Antibody Fv designs against a bacterial helix-turn-helix protein

A leucine at the end of a helix marks this site on a bacterial helix-turn-helix domain-containing protein. Charged side chains and a methionine line the helix before it, and a glycine turn follows. The structures here are modelled, and every effect on binding is a prediction from computation, not a measurement.

Target sequence: MKTDAHEIIKEKRMELGLSQKQLADKAGLSHNTVYNLESNRVSTNLETYEKICKVLGIKLSSLLE

Starting Fv: VH: QVQLVQSGAEVKKPGSSVKVSCKASGGSRALANLSWVRQAPGQGLEWMGWINSVVDETNYAQKFQGRVIITADESSNTAYMELNSLKSEDTAVYYCAKYLVVKGSSGSSVLRAGFDIWGQGTMVTVSS VL: DIVLTQTPLSLPVSLGDQASISCRSSQSVVDSNGDSVLHWYLQKPGQSPKLLIYKVSNRFSGVPDRFSGSGSGTDFTLKISRVEAEDLGVYFCSQSLDPYIETFGAGTKLELK

The two are predicted to dock like this:
């Protein structure tokens, strides 16, 4: 994953006018999963990134190194 | 960069309705955070309402509650603003617009700061 | 609703003049981050509004440095150091404290004497 993947996700989420909870609910994730990911506190699996990318309308490949 | 292209000018009679379209291109989820703003001839700007199509939320200015319906069709990447029970004072140019997103003062915070992308406007004339 | 009061409503100038436009809000436009969410637009005849300044003093991309914004609390000012022909039009301030409920000033027409 790119070192700034968490920033890319946060910026797109806010551009779309979504709260972390709204993104989490739409992605089928817990609020804490989105919070921790955007805070760069945890690394997570590609499935979680893929779910987020689908909601945000960004390609998973754009987050990969 | 997102671009917004609106439907053409319309002439309507009082009591009728108008539905203006706004097609987005050049982005993803471009209808997620979209506002409508109108401007009567020689007058100022008036915010009408907002839609987020990702979460199916709308919010309308109190002046337009009950008369305006804002919708979006993600499959065609097009938003719509319908204004019912038209009166002569509804004669205006109608714009769709998107917020500028910038970083805030508290580090990595992100703000919606004014409208940086506007449609070309749609003139709606209401006359008998 | 937050009411924005612009003065003057009409500002006749000669090219090369300094111009100053005021926007006063009925209440604070400071958000929870401490940012004043007060913005300025220029609308030229027959065109959509164009963003000039966001968050009081930040020039939007491509805006000349002869435009400057200032202010705090409820009082805000847009200045043009030397008016050029392309600066003529109507200037609006706006606030986005609640980004789902926006308001605009009535506008200031910058026009030749």
């Amino acid at each position: 994953m790119k070192t700034d993947a968490h920033e890319i996700i946060k910026e797109k989420r806010m551009e779309l006018g979504l709260s972390q909870k709204q993104l989490a609910d739409k992605a089928g994730l817990s609020h804490n999963t989105v919070y921790n990911l955007e805070s760069n506190r945890v690394s997570t699996n590609l499935e979680t990134y893929e779910k987020i990318c689908k909601v945000l309308g960004i390609k998973l490949s754009s987050l990969l190194e | 960069q997102v671009q917004l292209v609106q439907s053409g000018a319309e002439v309507k009679k009082p009591g009728s309705s108008v539905k203006v379209s706004c097609k987005a291109s050049g982005g993803s989820r471009a209808l997620a955070n979209l506002s409508w703003v109108r401007q009567a001839p020689g007058q100022g700007l008036e915010w009408m309402g907002w839609i987020n199509s990702v979460v199916d939320e709308t919010n309308y200015a109190q002046k337009f509650q009950g008369r305006v319906i804002i919708t979006a069709d993600e499959s065609s990447n097009t938003a719509y603003m319908e204004l019912n029970s038209l009166k002569s004072e509804d004669t205006a140019v109608y714009y769709c617009a998107k917020y500028l997103v910038v970083k805030g003062s508290s580090g990595s915070s992100v703000l919606r700061a004014g409208f940086d992308i506007w449609g070309q406007g749609t003139m709606v004339t209401v006359s008998s | 609703d937050i009411v924005l009061t612009q003065t003057p409503l009409s500002l006749p100038v000669s090219l090369g003049d300094q111009a100053s436009i005021s926007c006063r809000s009925s209440q604070s436009v400071v958000d929870s981050n401490g940012d004043s969410v007060l913005h300025w637009y220029l609308q030229k005849p027959g065109q959509s509004p164009k963003l000039l300044i966001y968050k009081v003093s930040n020039r939007f991309s491509g805006v000349p440095d002869r435009f400057s914004g200032s202010g705090s609390g409820t009082d805000f000012t847009l200045k043009i150091s030397r008016v050029e022909a392309e600066d003529l039009g109507v200037y609006f301030c706006s606030q986005s404290l609640d980004p789902y409920i926006e308001t605009f000033g009535a506008g200031t027409k910058l026009e030749l004497k």

Numbering runs sequentially along each chain, not by an antibody scheme. The leucine is target L16, and the starting Fv meets it with heavy-chain R29, A32 and N33 from CDR-H1. CDR-H2 lies by target L18, Q22 and K26, while CDR-H3 follows the helix from target K10 to E15. Light-chain Y100 hydrogen-bonds to the backbone of target G17. Each candidate is made from and compared with the reference, the best design so far, which is initially this Fv.

Candidate 1. Heavy-chain S28P/R29Y is predicted to weaken binding greatly. In the reference, S28 hydrogen-bonds to target K12 and the G57 backbone, while R29 lies against target L16 and G57 and bonds to the backbone of K54 and V55. The candidate has no reliable placement. Proline lacks serine's hydroxyl and backbone NH, and tyrosine lacks arginine's multiple donors, so either edit could be responsible.

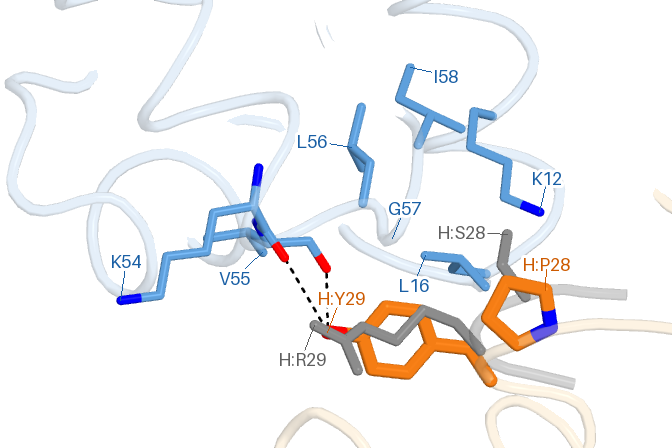
Heavy-chain S28P/R29Y near target K12, L16 and K54 to G57, with old side chains gray, new ones orange and target residues blue. The close-ups each come from a single predicted structure, whose polar contacts are dashed; the text counts only contacts that most of the models share.

Candidate 2. Heavy-chain V55I/K103R ranks better and becomes the reference. In CDR-H2, isoleucine keeps valine's contacts with target L18 and Q22 and also reaches K26. In CDR-H3, arginine extends lysine's salt bridge with target E11 to E7, one helical turn away, as suits its broad charged tip. Either gain may offset the lost hydrogen bond between heavy-chain E57 and target Q22.

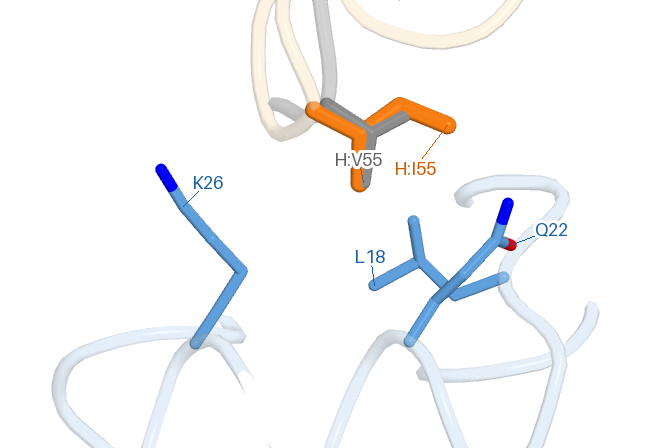
Heavy-chain V55I beside target L18, Q22 and K26.

Candidate 3. For heavy-chain R29I/D56N, the predicted effect is negative. Isoleucine touches target E15 but gives up all of arginine's contacts, and neighboring heavy-chain S28 loses its hydrogen bonds. Heavy-chain position 56 only grazes target K26 before and after. Despite new contacts elsewhere, the loosening of CDR-H1 probably explains the decline.

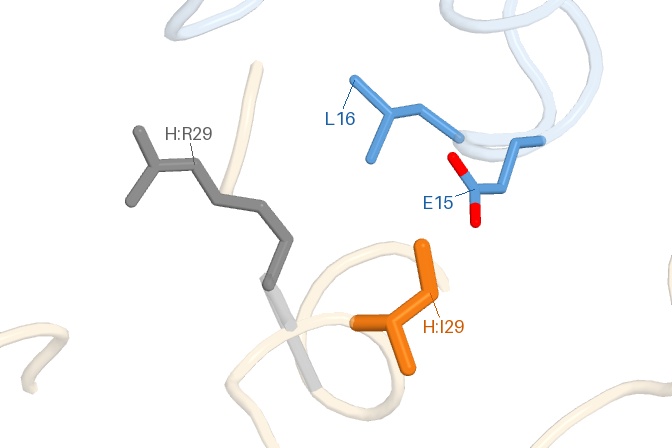
Heavy-chain R29I near target E15 and L16, with the old binder laid onto the new pose.

Candidate 4. Heavy-chain V101L/G107F is expected to hurt. Leucine rests against target M14 and E15 just as valine does, and phenylalanine only brushes target E7 where glycine has no lasting contact. The added bulk in CDR-H3 gains little, but the contacts do not explain the loss.

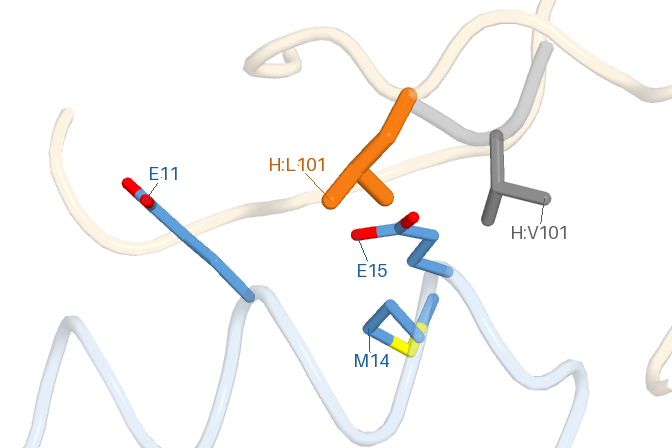
Heavy-chain V101L beside target E11, M14 and E15.

Candidate 5. Heavy-chain R29E/S109A/V110L is much less likely to bind, by the model, and finds no dependable pose. Glutamate cannot donate arginine's hydrogen bonds and would put negative charge near the backbone carbonyls of target K54 and V55. That is a plausible cause, although heavy-chain V110, which touches target M14, also changes. Heavy-chain S109 has no stable contact to lose.

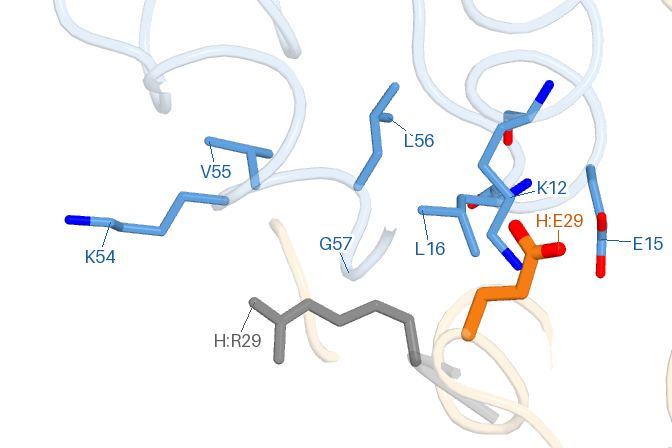
Heavy-chain R29E laid onto the earlier pose, near target L16 and K54 to G57.

Candidate 6. Heavy-chain N52M/R103N ranks far worse, and the model cannot place it with confidence. Methionine lacks the amide with which N52, in CDR-H2, bonds to the target L16 backbone. Asparagine at 103 is uncharged and cannot form arginine's salt bridges with target E7 and E11. The two effects cannot be separated here.

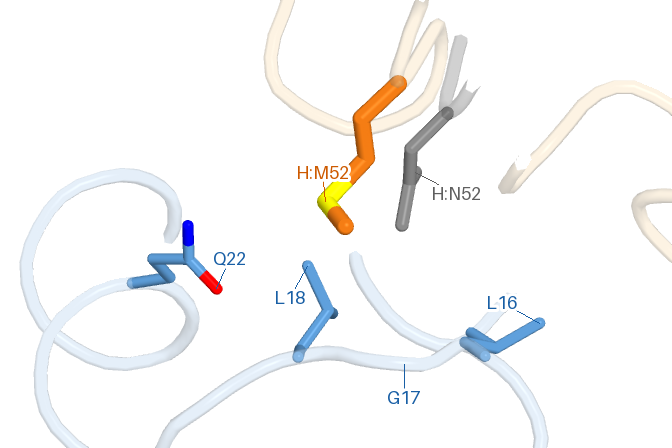
Heavy-chain N52M near target L16, G17, L18 and Q22.

Candidate 7. Heavy-chain V101F/R103P leaves predicted binding about level, so the reference stays. Phenylalanine trades valine's contacts with target M14 and E15 for G17, while proline gives up the salt bridges and settles against target M14. Heavy-chain D56 gains a salt bridge with target K26, and heavy-chain G107 and S108 gain backbone hydrogen bonds to target R13 and Q20. These may balance the losses, suggesting that the charge at 103 is replaceable.

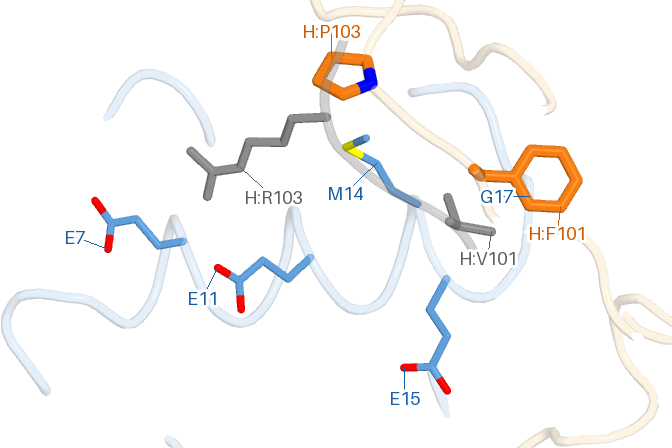
Heavy-chain V101F/R103P among target E7, E11, M14, E15 and G17.

Candidate 8. With heavy-chain N52D/S108W, the predicted effect is strongly negative and the pose is uncertain. Aspartate has asparagine's shape but cannot donate a hydrogen bond to a backbone carbonyl such as that of target L16. Tryptophan may also crowd the CDR-H3 tip, where serine only skims target K10.

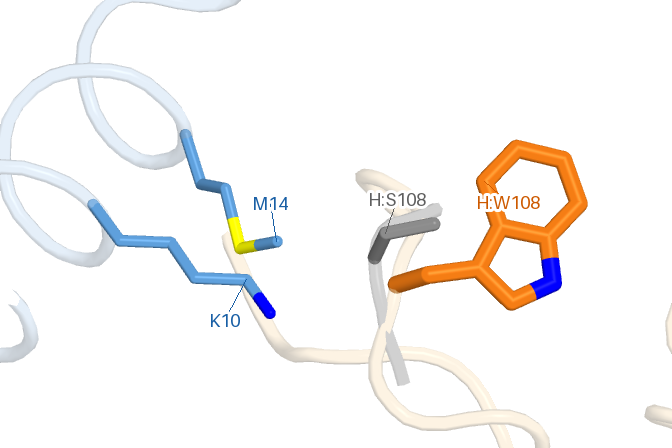
Heavy-chain S108W laid onto the earlier pose, near target K10 and M14.

Candidate 9. Heavy-chain R29G/V110F is expected to hurt badly. No trustworthy complex emerges, so only the old contacts offer clues. Glycine removes the side chain that spans target L16, G57 and the K54 and V55 backbone, and phenylalanine may be too large for valine's place against target M14.

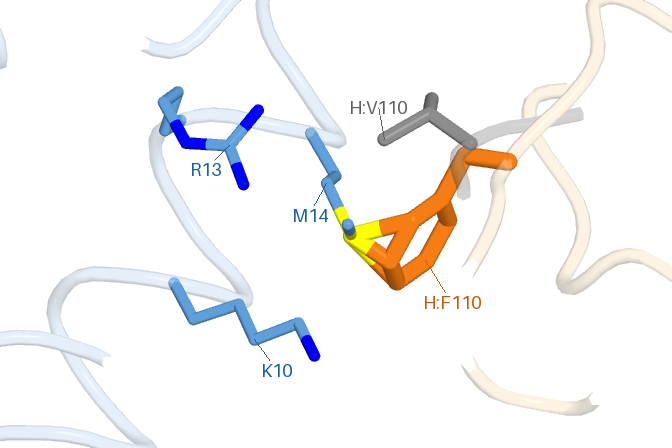
Heavy-chain V110F near target K10, R13 and M14.

Candidate 10. Heavy-chain N52Y/E57T/S108W ranks far below the reference, with no settled pose. Heavy-chain E57 and S108 have only marginal contacts, with target Q22 and K10, whereas N52 bonds to the target L16 backbone. Losing that small amide is a theme shared with candidates 6 and 8, though the tryptophan also recurs from candidate 8 and could contribute.

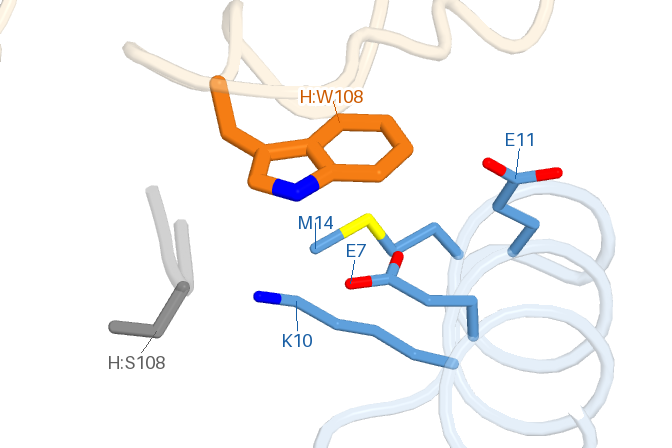
Heavy-chain S108W laid onto the earlier pose, near target E7, K10, E11 and M14.

Candidate 11. Heavy-chain I55F/V101I is predicted to weaken binding sharply, and its placement is unreliable. A rigid ring may not fit where I55 nestles among target L18, Q22 and K26. The edit at 101 adds just one carbon beside target M14 and E15, but it cannot be cleared of blame.

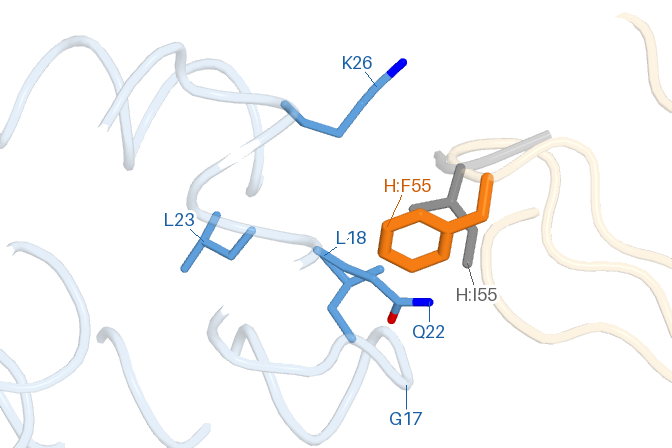
Heavy-chain I55F laid onto the earlier pose, near target L18, Q22 and K26.

Candidate 12. By the model, heavy-chain S28T/I55L/V101D is far less likely to bind, and no clear pose results. Threonine retains the hydroxyl that serine offers target K12 and G57, while leucine shifts the branch that meets target L18, Q22 and K26. Aspartate replaces a hydrophobic contact with a negative charge beside target E15, so repulsion is one possible cause.

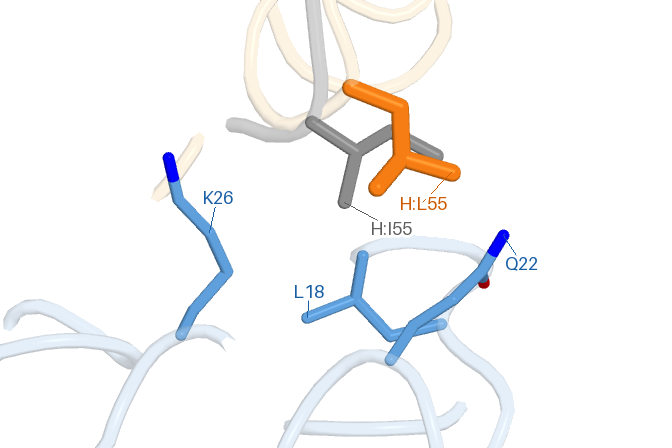
Heavy-chain I55L laid onto the earlier pose, near target L18, Q22 and K26.

Candidate 13. Heavy-chain S28F/V54L ranks worse. Phenylalanine still touches target G57 but loses serine's hydrogen bonds to it and to K12. Leucine keeps valine's contact with target L18 and backbone bond to K26, and adds L16. The extra packing apparently does not make up for the polar contacts lost at 28.

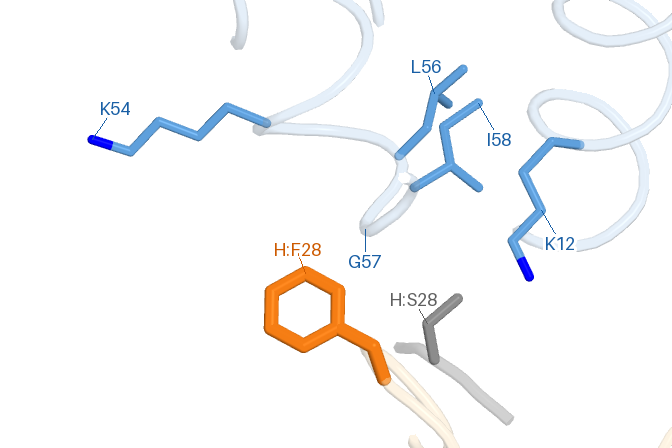
Heavy-chain S28F near target K12, L56 and G57.

Candidate 14. Heavy-chain V101N/S108N/V110P is predicted to strengthen binding, and the reference takes all three edits. N101 gives up valine's contact with target M14 but hydrogen-bonds to the E15 backbone. N108 turns a glancing contact into a hydrogen bond with target K10, bonds to R13 through its backbone and leans on Q20. P110 extends valine's contact with target M14 to G17 and L18. Heavy-chain D56 also pairs with target K26, although heavy-chain R103 loses target E11. Small amides and a compact ring seem to suit this helix end and turn, but no edit is isolated.

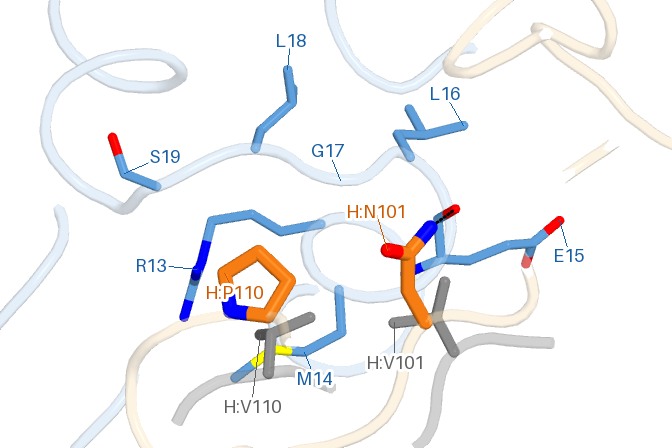
Heavy-chain V101N/V110P along target R13 to S19.

Candidate 15. The predicted effect of heavy-chain S28N/N108Q is large and negative. N28 keeps the target G57 contacts and its backbone bond to K12, but not serine's side-chain bond to K12. Q108 reaches target Y35 and the Q20 backbone while losing the bond to K10, as do the contacts of heavy-chain R103 and G107 with that lysine. Both new side chains are polar, so length and geometry probably matter more than polarity alone.

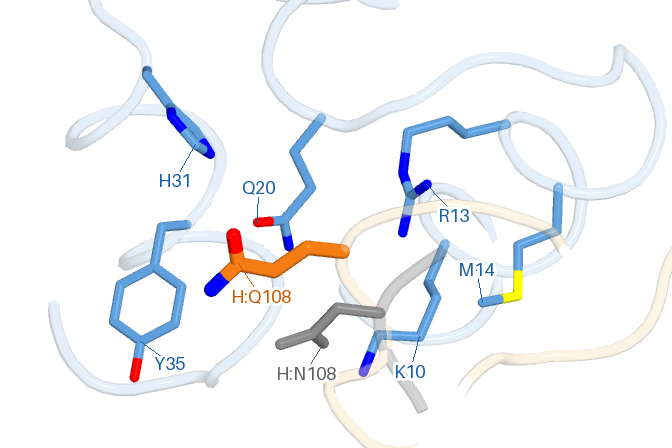
Heavy-chain N108Q near target K10, R13, Q20 and Y35.

Candidate 16. Heavy-chain A32G/N33L ranks much worse. Removing alanine's methyl leaves only a faint contact with target L16, and leucine does not fill in, remaining as peripheral as N33 now is. Heavy-chain S28 also loses its side-chain bond to target K12, and heavy-chain R29 its contact with target G57. These residues may help position the rest of CDR-H1.

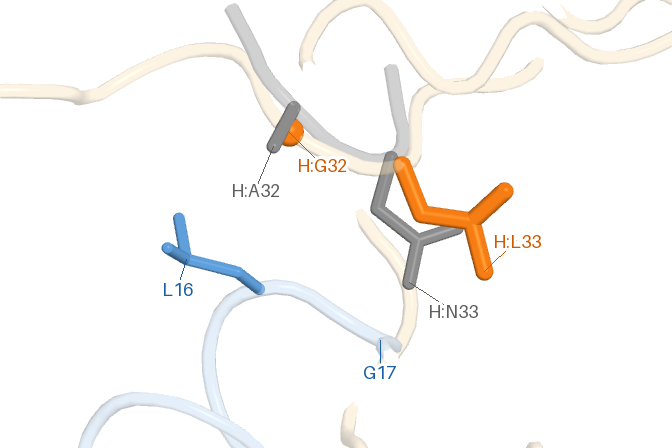
Heavy-chain A32G/N33L beside target L16 and G17.

Candidate 17. Heavy-chain S28T with light-chain I101P is expected to help, and both edits pass into the reference. Threonine keeps the side-chain and backbone bonds to target K12 but drops the G57 contacts, and heavy-chain R103 regains its salt bridge with target E11. Light-chain position 101, in CDR-L3, has no lasting target contact as either residue, so any effect there is presumably indirect. The result suggests that threonine is not the main problem in candidate 12.

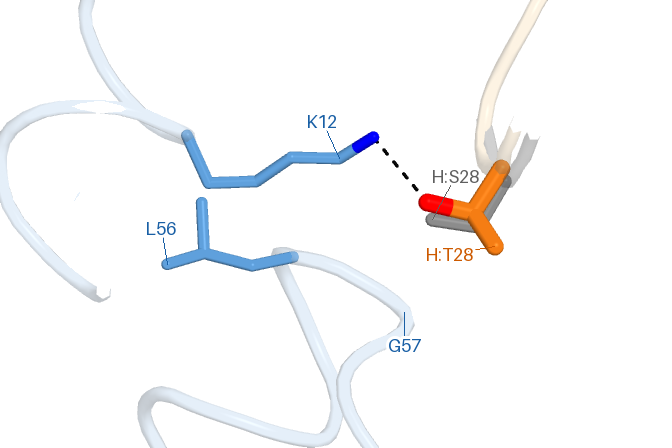
Heavy-chain S28T near target K12, L56 and G57.

Candidate 18. Heavy-chain R29Y/G107H/N108R is far less likely to bind, by the model. Tyrosine covers target L16, L56 and G57 as arginine does, but loses the bonds to the K54 and V55 backbone. H107 moves its backbone bond from target K10 to R13. R108, like glutamine earlier, gains target Y35 and the Q20 backbone but releases K10. Heavy-chain T28 also loses its side-chain bond to target K12. Packing alone seems a poor substitute for these hydrogen bonds.

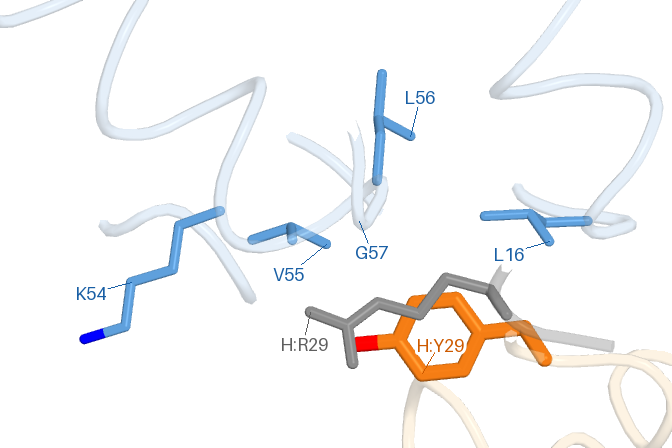
Heavy-chain R29Y near target L16 and K54 to G57.

The best design overall is candidate 17, carrying heavy-chain S28T/V55I/V101N/K103R/S108N/V110P and light-chain I101P. It ranks far better than the start, with moderate confidence in its predicted interface.

Final Fv: VH: QVQLVQSGAEVKKPGSSVKVSCKASGGTRALANLSWVRQAPGQGLEWMGWINSVIDETNYAQKFQGRVIITADESSNTAYMELNSLKSEDTAVYYCAKYLNVRGSSGNSPLRAGFDIWGQGTMVTVSS VL: DIVLTQTPLSLPVSLGDQASISCRSSQSVVDSNGDSVLHWYLQKPGQSPKLLIYKVSNRFSGVPDRFSGSGSGTDFTLKISRVEAEDLGVYFCSQSLDPYPETFGAGTKLELK

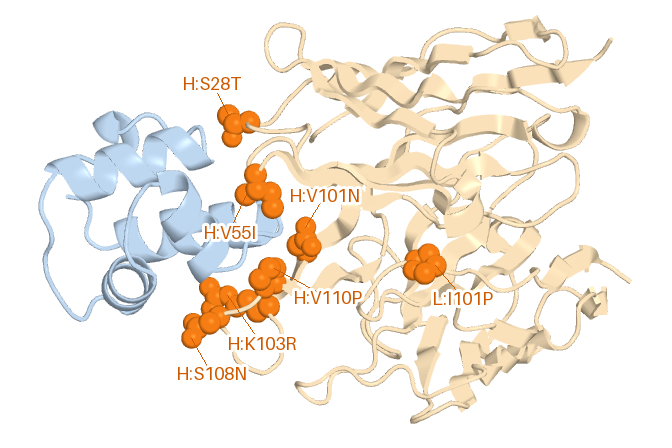
The final complex, with the target pale blue, the binder pale orange and side chains that differ from the start as orange spheres.

The predictions favor a binder that surrounds target L16 and hydrogen-bonds to the nearby backbone, although edits always come in groups and each preference is an inference. In CDR-H1, they favor serine or threonine at heavy-chain 28 for target K12, arginine at 29 for the target K54 and V55 backbone, and alanine at 32 against L16. In CDR-H2, they favor heavy-chain N52 for the target L16 backbone, I55 against target L18 and Q22, and D56 opposite target K26.

In CDR-H3, the favored set is heavy-chain N101 for the target E15 backbone, G107 and N108 for target K10, and P110 over target M14, G17 and L18. Heavy-chain R103 complements target E7 and E11, though it sits near the like charge of K10 and appears less essential.

The predictions argue against replacing heavy-chain R29 or N52, since every candidate that does so ranks lower. They also disfavor side chains longer than asparagine at heavy-chain 108, loss of the hydroxyl at 28, an acid beside target E15, and added bulk that costs a hydrogen bond.